User: The target is an MltR family transcriptional regulator from Betaproteobacteria, and the binder is a nanobody.

Target: MALPENIDFRQINDLIGAFNKESDRGAAILAGSFLEHYLGVYLQSKTVDAKVAEKLFGAMGPLATFSQRVAVAYAFGFIDKELYRNIELIRKIRNYFAHHPFEGTFESDEVKGKVLSLSTYGGSPANYSAAHARQVYVFACGVICGHFWKRMHDSSEKNDEARAGGAQSM

Starting nanobody: QVQLVESGGGLVQAEGSLRLSCLVSGDIGFFYAIGWYRQAPGKQREFVARIFNTDSPYYADSVRGRFTISKDNSKKTLYLQMGSLQPEDTAVYYCRLESSEDYWGQGTQVTVSS

The two are predicted to dock like this:
């Protein structure tokens, strides 16, 4: 499934719901890759020159990969420690499914430990199920994209207010 | 700012039923899951039920089959239909909305007598 380039972020719930209709591996890779893409969008919003910034996110650039994006986002303070921790858990879960094309499961001990550590996990460890774990993972991807959307929207409002104030001062 | 207001708690006999409501108000923004937690005296708050935006409910084992979570988007209200109530269901029940922010209601008391 190809991700839309101009998705209205307020439709993210519907998009995440569509990811939940995929196989476990499909949902994990698609939702994780959507977060990777949107983290790139968030980081690009922090740049001052969009044309130069494109080179950073290209296939050979220093922000081409998920891990590069997460590291830079945290190192420069664009995300806090808790958000960094959660995105790293998601990245590792996606990588697990990428490397287990036939046997990958939310029942594996490797995935279970990471899902239980996600801030979005709401149940007790005793109630763990693969179906719920998958929903928690996909939900985490959506919520984090929501944090980025809010940060970009709030920053855009500030910039508009600053321009309006500066124009009036002139 | 989002506010969650629970209602429908009260005193009920064992094997009885109650319906809790959670009215969601304010600028909700983006949200993705909403649910119920409960806290009995001297115990830690525990998960009861949660519904994702896909209308996929998830229940704690202790309430599965007895409780039903649902929502009415037009009324901005989350419901918990509680059946076959037992004294161990006695607790303060809290509504929780989780999206880009995390919100809790003030709670509503449910007391189940023998």
């Amino acid at each position: 499934m190809a991700l839309p380039e101009n998705i209205d972020f307020r439709q993210i719930n519907d998009l995440i719901g569509a990811f939940n209709k995929e196989s476990d591996r499909g949902a994990a890779i698609l939702a994780g890759s959507f977060l990777e893409h949107y983290l790139g969008v968030y980081l690009q919003s922090k740049t001052v020159d969009a044309k130069v910034a494109e080179k950073l996110f290209g296939a050979m650039g220093p922000l081409a990969t998920f891990s590069q994006r997460v590291a830079v986002a945290y190192a420069f303070g664009f995300i806090d420690k808790e958000l960094y921790r959660n995105i790293e858990l998601i990245r590792k879960i996606r990588n697990y499914f990428a490397h287990h094309p036939f046997e990958g499961t939310f029942e594996s001990d490797e995935v279970k430990g990471k899902v239980l550590s996600l801030s979005t996990y709401g149940g007790s460890p005793a109630n763990y199920s693969a179906a719920h774990a998958r929903q928690v993972y996909v939900f985490a991807c959506g919520v984090i994209c929501g944090h980025f959307w809010k940060r970009m929207h709030d920053s855009s409002e500030k910039n508009d207010e600053a321009r309006a104030g500066g124009a009036q001062s002139m | 700012q989002v506010q969650l207001v629970e209602s429908g708690g009260g005193l009920v006999q064992a094997e009885g039923s109650l319906r809790l409501s959670c009215l969601v108000s304010g600028d909700i923004g983006f949200f993705y899951a909403i649910g119920w937690y409960r806290q009995a005296p001297g115990k830690q708050r525990e998960f009861v039920a949660r519904i994702f935006n896909t209308d996929s409910p998830y229940y704690a084992d202790s309430v599965r089959g007895r409780f039903t979570i649902s929502k009415d988007n037009s009324k901005k209200t989350l419901y918990l239909q509680m059946g076959s109530l037992q004294p161990e269901d006695t607790a303060v029940y809290y509504c929780r909305l989780e999206s880009s922010e995390d919100y809790w209601g003030q709670g509503t008391q449910v007391t189940v007598s023998s």

Where do they meet?

Reply: The site is mostly helical, including target I12, N13 and the stretch from H132 to K150, with a loop at T120 to G123. Numbering is sequential along each chain, with no antibody scheme. The nanobody's A33, F52 and E98 gather around target F139, while its F47 and R50 meet the loop. All structures and binding effects here, however plausible, are computed and not measured.

User: Tighter or looser binding after F30→Q, A33→V and S56→D in the nanobody?

Reply: Looser, by prediction. In CDR1, F30 rests on target I12 and N13, and A33 on F139; in CDR2, S56 hydrogen-bonds to target Q135. The variant cannot be placed reliably. The lost ring, the added bulk or the new charge could each be responsible.

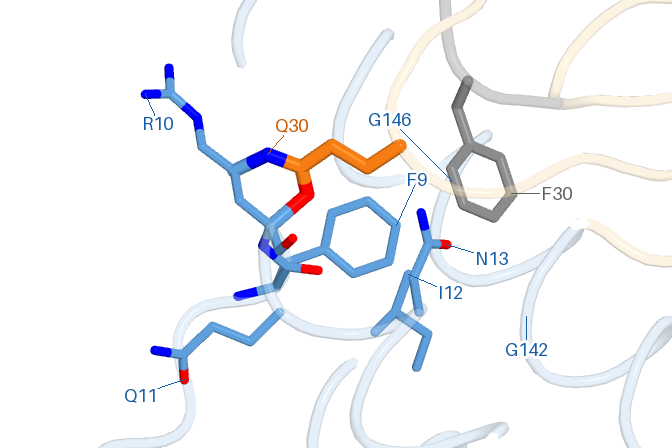
F30→Q near target F9, I12 and N13, with the old side chain gray, the new one orange and target residues blue. Each close-up shows one of several predicted models, with close polar atoms joined by dashes; only those that persist from model to model count as bonds in the text.

User: Would F30→L alone likely compromise the binder's hold?

Reply: Unlikely; the predicted hold stays about the same. The ring's packing on target I12 and N13 gives way to a backbone hydrogen bond from L30 to N13. Binder F31 gains contact with target V143, and framework D61 a hydrogen bond to target N127, which may compensate. The starting design remains the running best.

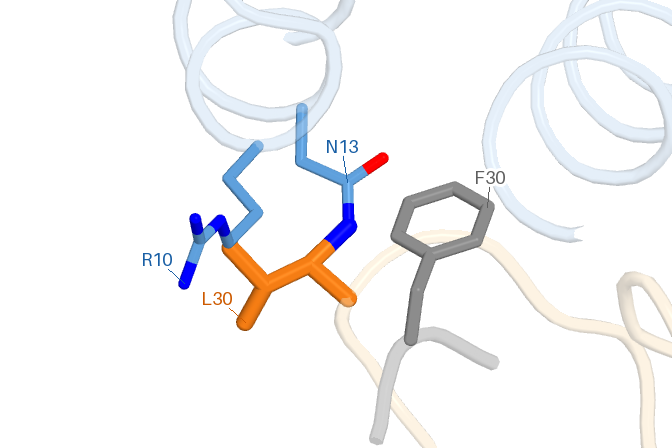
F30→L near target R10 and N13, with the old binder laid onto the new pose.

User: Are Y32→M, F52→Q and N53→T together harmful or helpful to the complex?

Reply: Very harmful, the prediction says. Binder Y32 and N53 only graze the target, but F52 in CDR2 lies against target H132, Q135 and F139. Trading that broad ring for a polar amide is a plausible cause, though no dependable pose emerges and the changes are not separated.

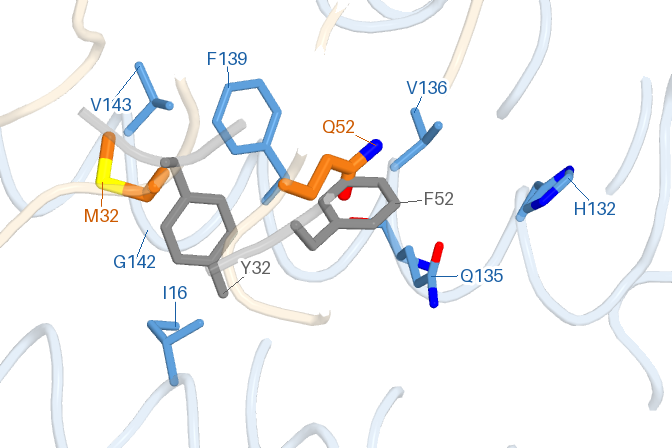
Y32→M and F52→Q, with target H132, Q135 and F139.

User: What's the binding outcome of F31→L, F52→H and S56→F?

Reply: A predicted reduction. F31 in CDR1 only brushes target N13 beforehand. Histidine offers a smaller, more polar ring where F52 meets target F139, and phenylalanine cannot make S56's hydrogen bond to target Q135. Either might matter, but the new contacts are uncertain.

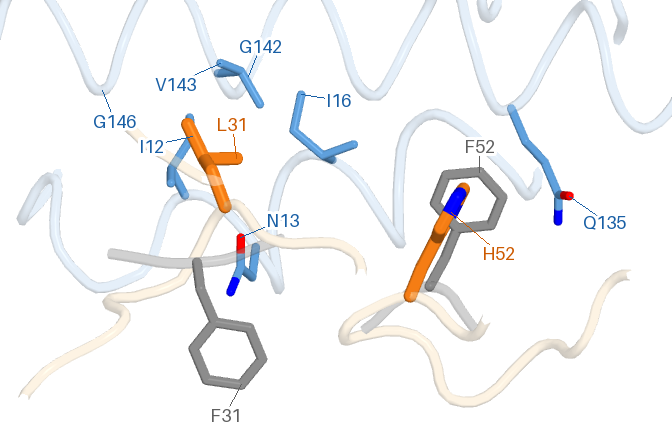
F31→L and F52→H laid onto the earlier pose, with target I12, N13 and Q135.

User: Rate T54→N, S56→K and Y58→F: helps, hurts, or neutral?

Reply: Helps predicted binding, and all three CDR2 changes enter the running best. N54 takes over hydrogen bonding to target Q135 from position 56, where lysine just grazes target N20. Without its hydroxyl, residue 58 loses a bond to the backbone of target N127 and lies against A131, H132 and Q135. Binder R50 also gains a hydrogen bond to target H132, and binder F31 gains packing on target V143. No single change can take the credit.

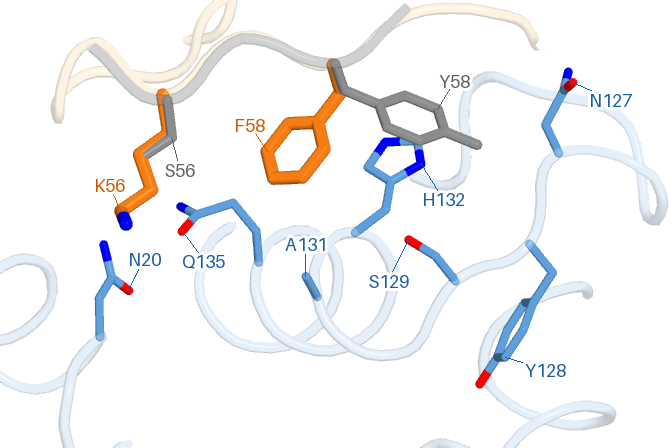
Y58→F and S56→K, with target N20, N127, A131, H132 and Q135.

User: Relative to the running best, is the F30→A variant a tighter or a looser binder?

Reply: Much looser, as modelled. In the running best, F30 nestles against target F9, R10 and W149. The variant has no trustworthy pose, but since leucine is tolerated in the starting design, the likely need is hydrophobic bulk, which alanine's methyl group cannot supply.

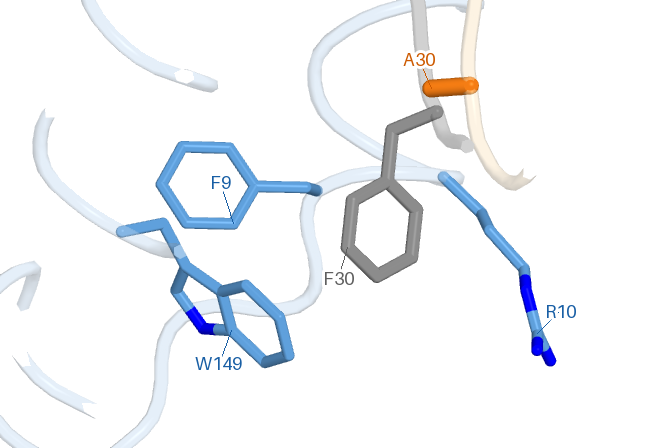
F30→A laid onto the earlier pose, with target F9, R10 and W149.

User: Tighter or looser after F58→M?

Reply: Far looser, by prediction. F58 covers target A131, H132 and Q135, and with methionine the binder's placement becomes uncertain. A flat, rigid ring, which the original tyrosine also has, probably suits this helical surface better than a flexible chain.

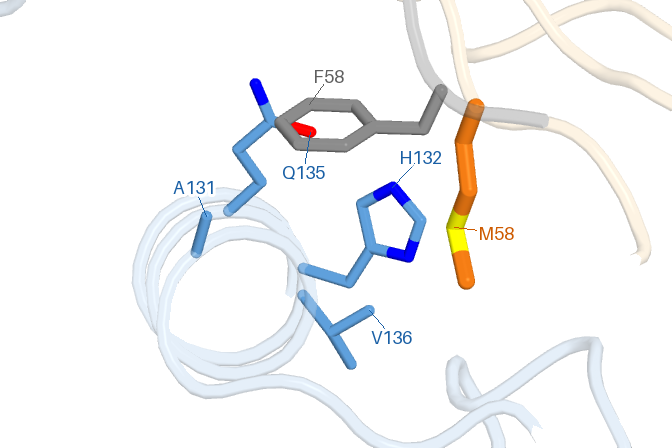
F58→M beside target A131, H132 and Q135.

User: Would Y32→F, A33→L and N53→E likely compromise the hold?

Reply: Yes, the expected hold is much weaker. Binder Y32 and N53 hardly reach the target, whereas A33 sits directly against target F139. Leucine may crowd that spot, and glutamate adds a charge that may lack a partner. Without a reliable pose, the cause stays open.

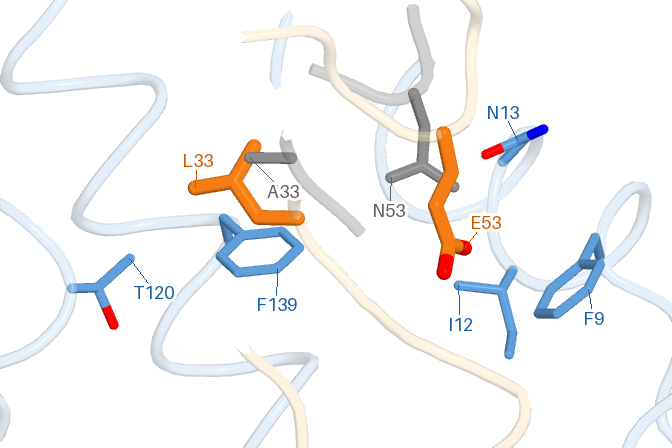
N53→E and A33→L, with target I12, N13 and F139.

User: What's the binding outcome of F31→V?

Reply: A large predicted reduction. In the running best, F31 fills a hydrophobic patch formed by target F9, I12, I16, G142 and V143. Short, branched valine probably cannot span it, and no convincing arrangement of the complex emerges.

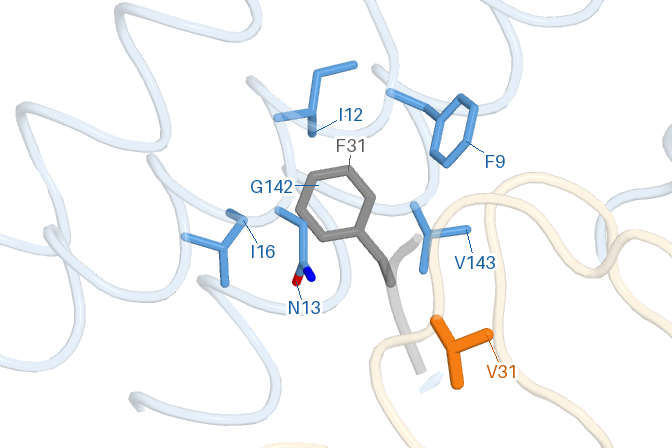
F31→V among target F9, I12, I16, G142 and V143.

User: Rate N53→Y: helps, hurts, or neutral?

Reply: Helps greatly in the prediction, so Y53 joins the running best. Asparagine at this CDR2 position scarcely reaches target N13, while tyrosine packs against target F139. The gain plausibly comes from covering more of that hydrophobic ring, alongside binder A33, F52 and E98.

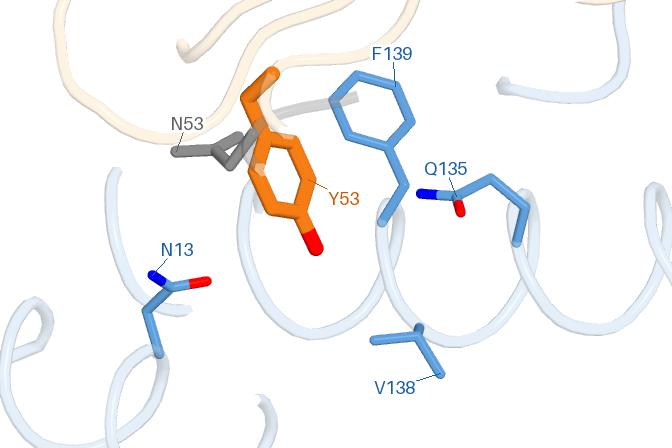
N53→Y, with target N13, Q135, V138 and F139.

User: Relative to the running best, does K56→A bind more tightly or more loosely?

Reply: More loosely, as computed. Lysine and alanine both make only glancing contact with target Q135, so the contacts do not explain the loss.

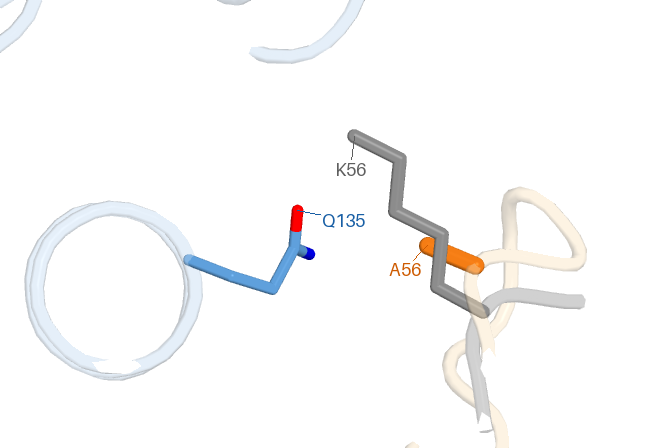
K56→A near target Q135.

User: Tighter or looser binding after E98→I?

Reply: Much looser, by prediction. E98 in CDR3 leans on target F139. Isoleucine keeps that contact and adds target V143, while binder F31 gains packing on F139 and binder R50 a bond to the backbone of target Y121. However, binder Y53 comes off F139, and N54 loses its bond to target Q135. Extra hydrophobic contact here may come at the expense of CDR2's fit.

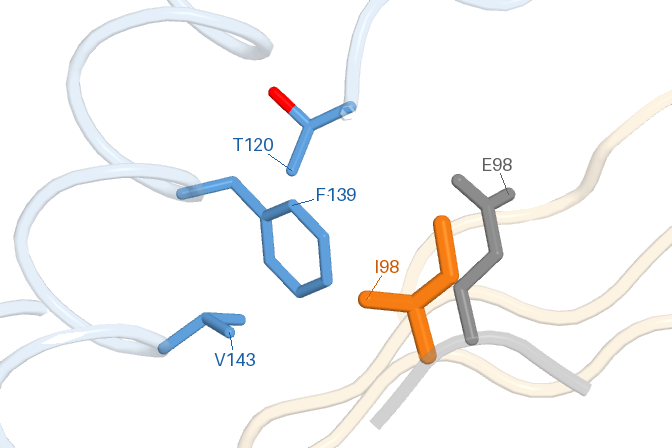
E98→I, with target T120, F139 and V143.

User: Would K56→T likely compromise the binder's hold?

Reply: Yes, the predicted hold weakens. Threonine, like lysine, only skims target Q135. With alanine also falling short, lysine's length or positive charge may contribute, but no contact demonstrates it.

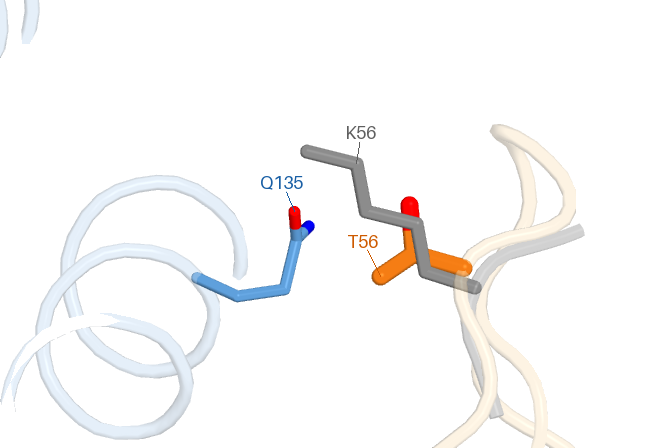
K56→T near target Q135.

User: Is combining A33→L, E98→I and S100→Y harmful or helpful?

Reply: Very harmful, as modelled. Binder positions 33 and 98 still touch target F139. In CDR3, Y100 keeps serine's backbone hydrogen bond to target H147 but trades the bond to K150 for packing on G146, W149 and K150. The contacts alone hardly explain so large a drop, though E98→I is already unfavorable by itself.

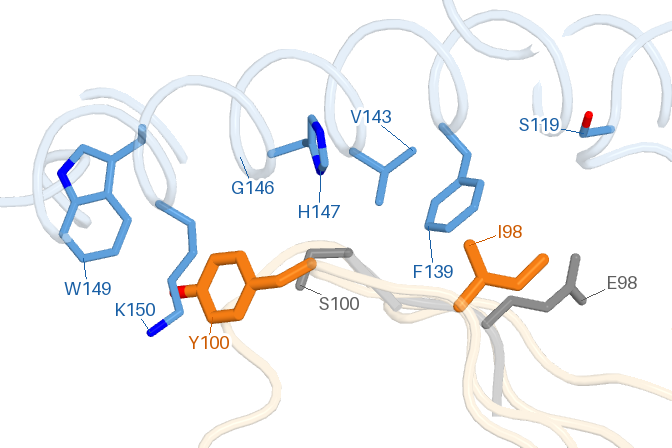
S100→Y and E98→I, with target F139, H147, W149 and K150.

User: What's the binding outcome of R50→Y, F58→Y and Y59→F?

Reply: A steep predicted reduction. R50 in CDR2 hydrogen-bonds to target H132 and the backbone of T120, binder F58 rests on H132, and Y59 is peripheral. Tyrosine probably cannot reproduce arginine's bridge between loop and helix, but the variant's pose is unresolved and the other changes may contribute.

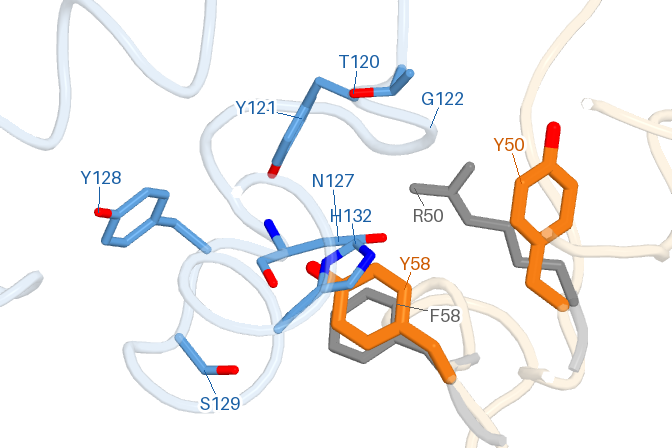
F58→Y and R50→Y laid onto the earlier pose, with target T120, N127 and H132.

User: Rate A33→L on its own: helps, hurts, or neutral?

Reply: Hurts predicted binding badly. Alanine's methyl group fits against target F139, and with leucine the binder has no well-defined placement. Every design that enlarges this residue fares worse, which suggests there is little room to spare.

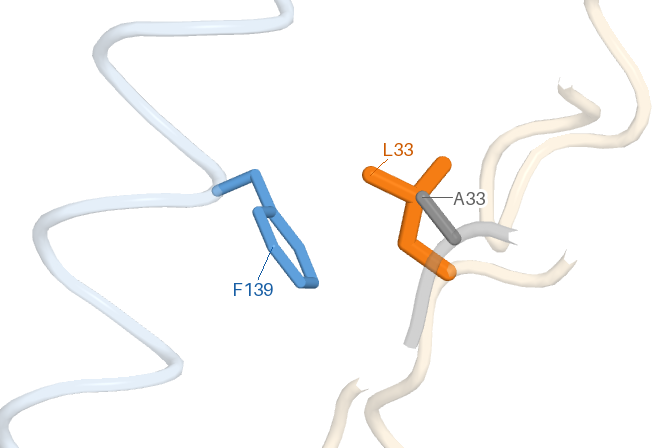
A33→L beside target F139.

User: Relative to the running best, is the variant with R50→F, F58→Y and E98→V tighter or looser?

Reply: Far looser, as computed. Phenylalanine cannot make R50's side-chain hydrogen bonds to target T120 and H132, residue 58 regains a hydroxyl near H132, and valine replaces glutamate against target F139. Lost polar interactions are a reasonable guess, with no credible pose to check it against.

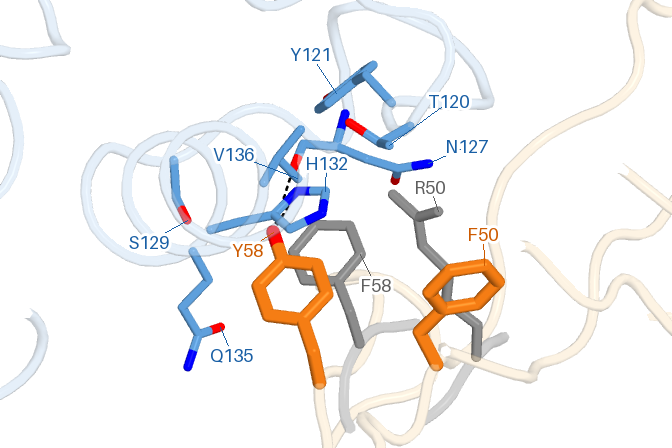
F58→Y and R50→F, with target T120, N127, H132 and Q135.

User: Tighter or looser after Y32→P?

Reply: Much looser, by prediction. Y32 has only marginal contact with target F139, and the variant's contacts cannot be assigned. Proline restricts the backbone and removes its amide hydrogen, so it may distort CDR1 between F31 and A33, which both touch the target.

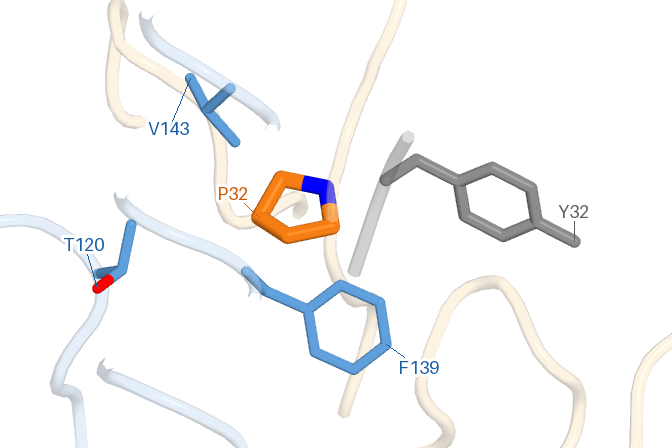
Y32→P, with target T120, F139 and V143.

User: Which design is best overall?

Reply: The one carrying N53→Y, T54→N, S56→K and Y58→F. It is predicted to bind far better than the start, with moderate confidence in the modelled interface.

Its sequence: QVQLVESGGGLVQAEGSLRLSCLVSGDIGFFYAIGWYRQAPGKQREFVARIFYNDKPFYADSVRGRFTISKDNSKKTLYLQMGSLQPEDTAVYYCRLESSEDYWGQGTQVTVSS

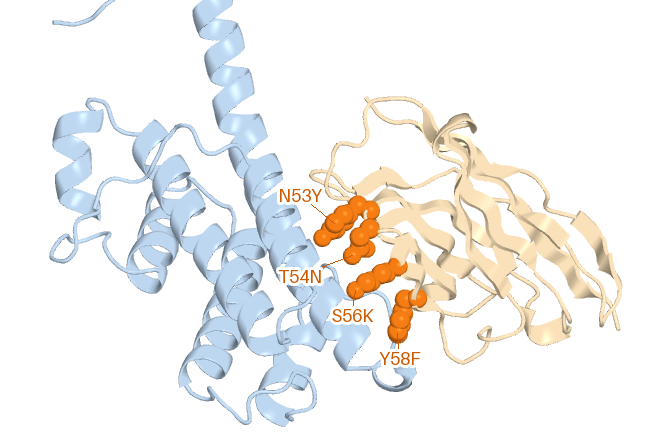
The whole final complex, with the target pale blue, the binder pale orange and side chains that differ from the start as orange spheres.

User: What does this target want from a binder?

Reply: The predictions favor surrounding target F139 with a small residue at binder position 33, aromatic rings at 52 and 53, and glutamate at 98. Y53 is the only gain traced to a single change. In CDR1, they favor hydrophobic bulk at 30, near target N13, and phenylalanine at 31, against target I12 and G142. Binder F58 supplies a ring against target H132, and framework F47 covers target G122 and G123, though F47 is never varied.

Hydrogen bonds border this packing: binder R50 to target T120 and H132, N54 to target Q135, D61 to target N127, and S100 to target H147 and K150. Their individual worth is untested. Lysine is preferred over alanine or threonine at binder position 56, for unclear reasons.

The predictions argue against enlarging the binder's A33, cutting F30 or F31 down to small side chains, removing the ring at 58, or placing proline at 32 or isoleucine at 98. Replacing R50 or F52 also looks risky, although that evidence comes only from combined changes.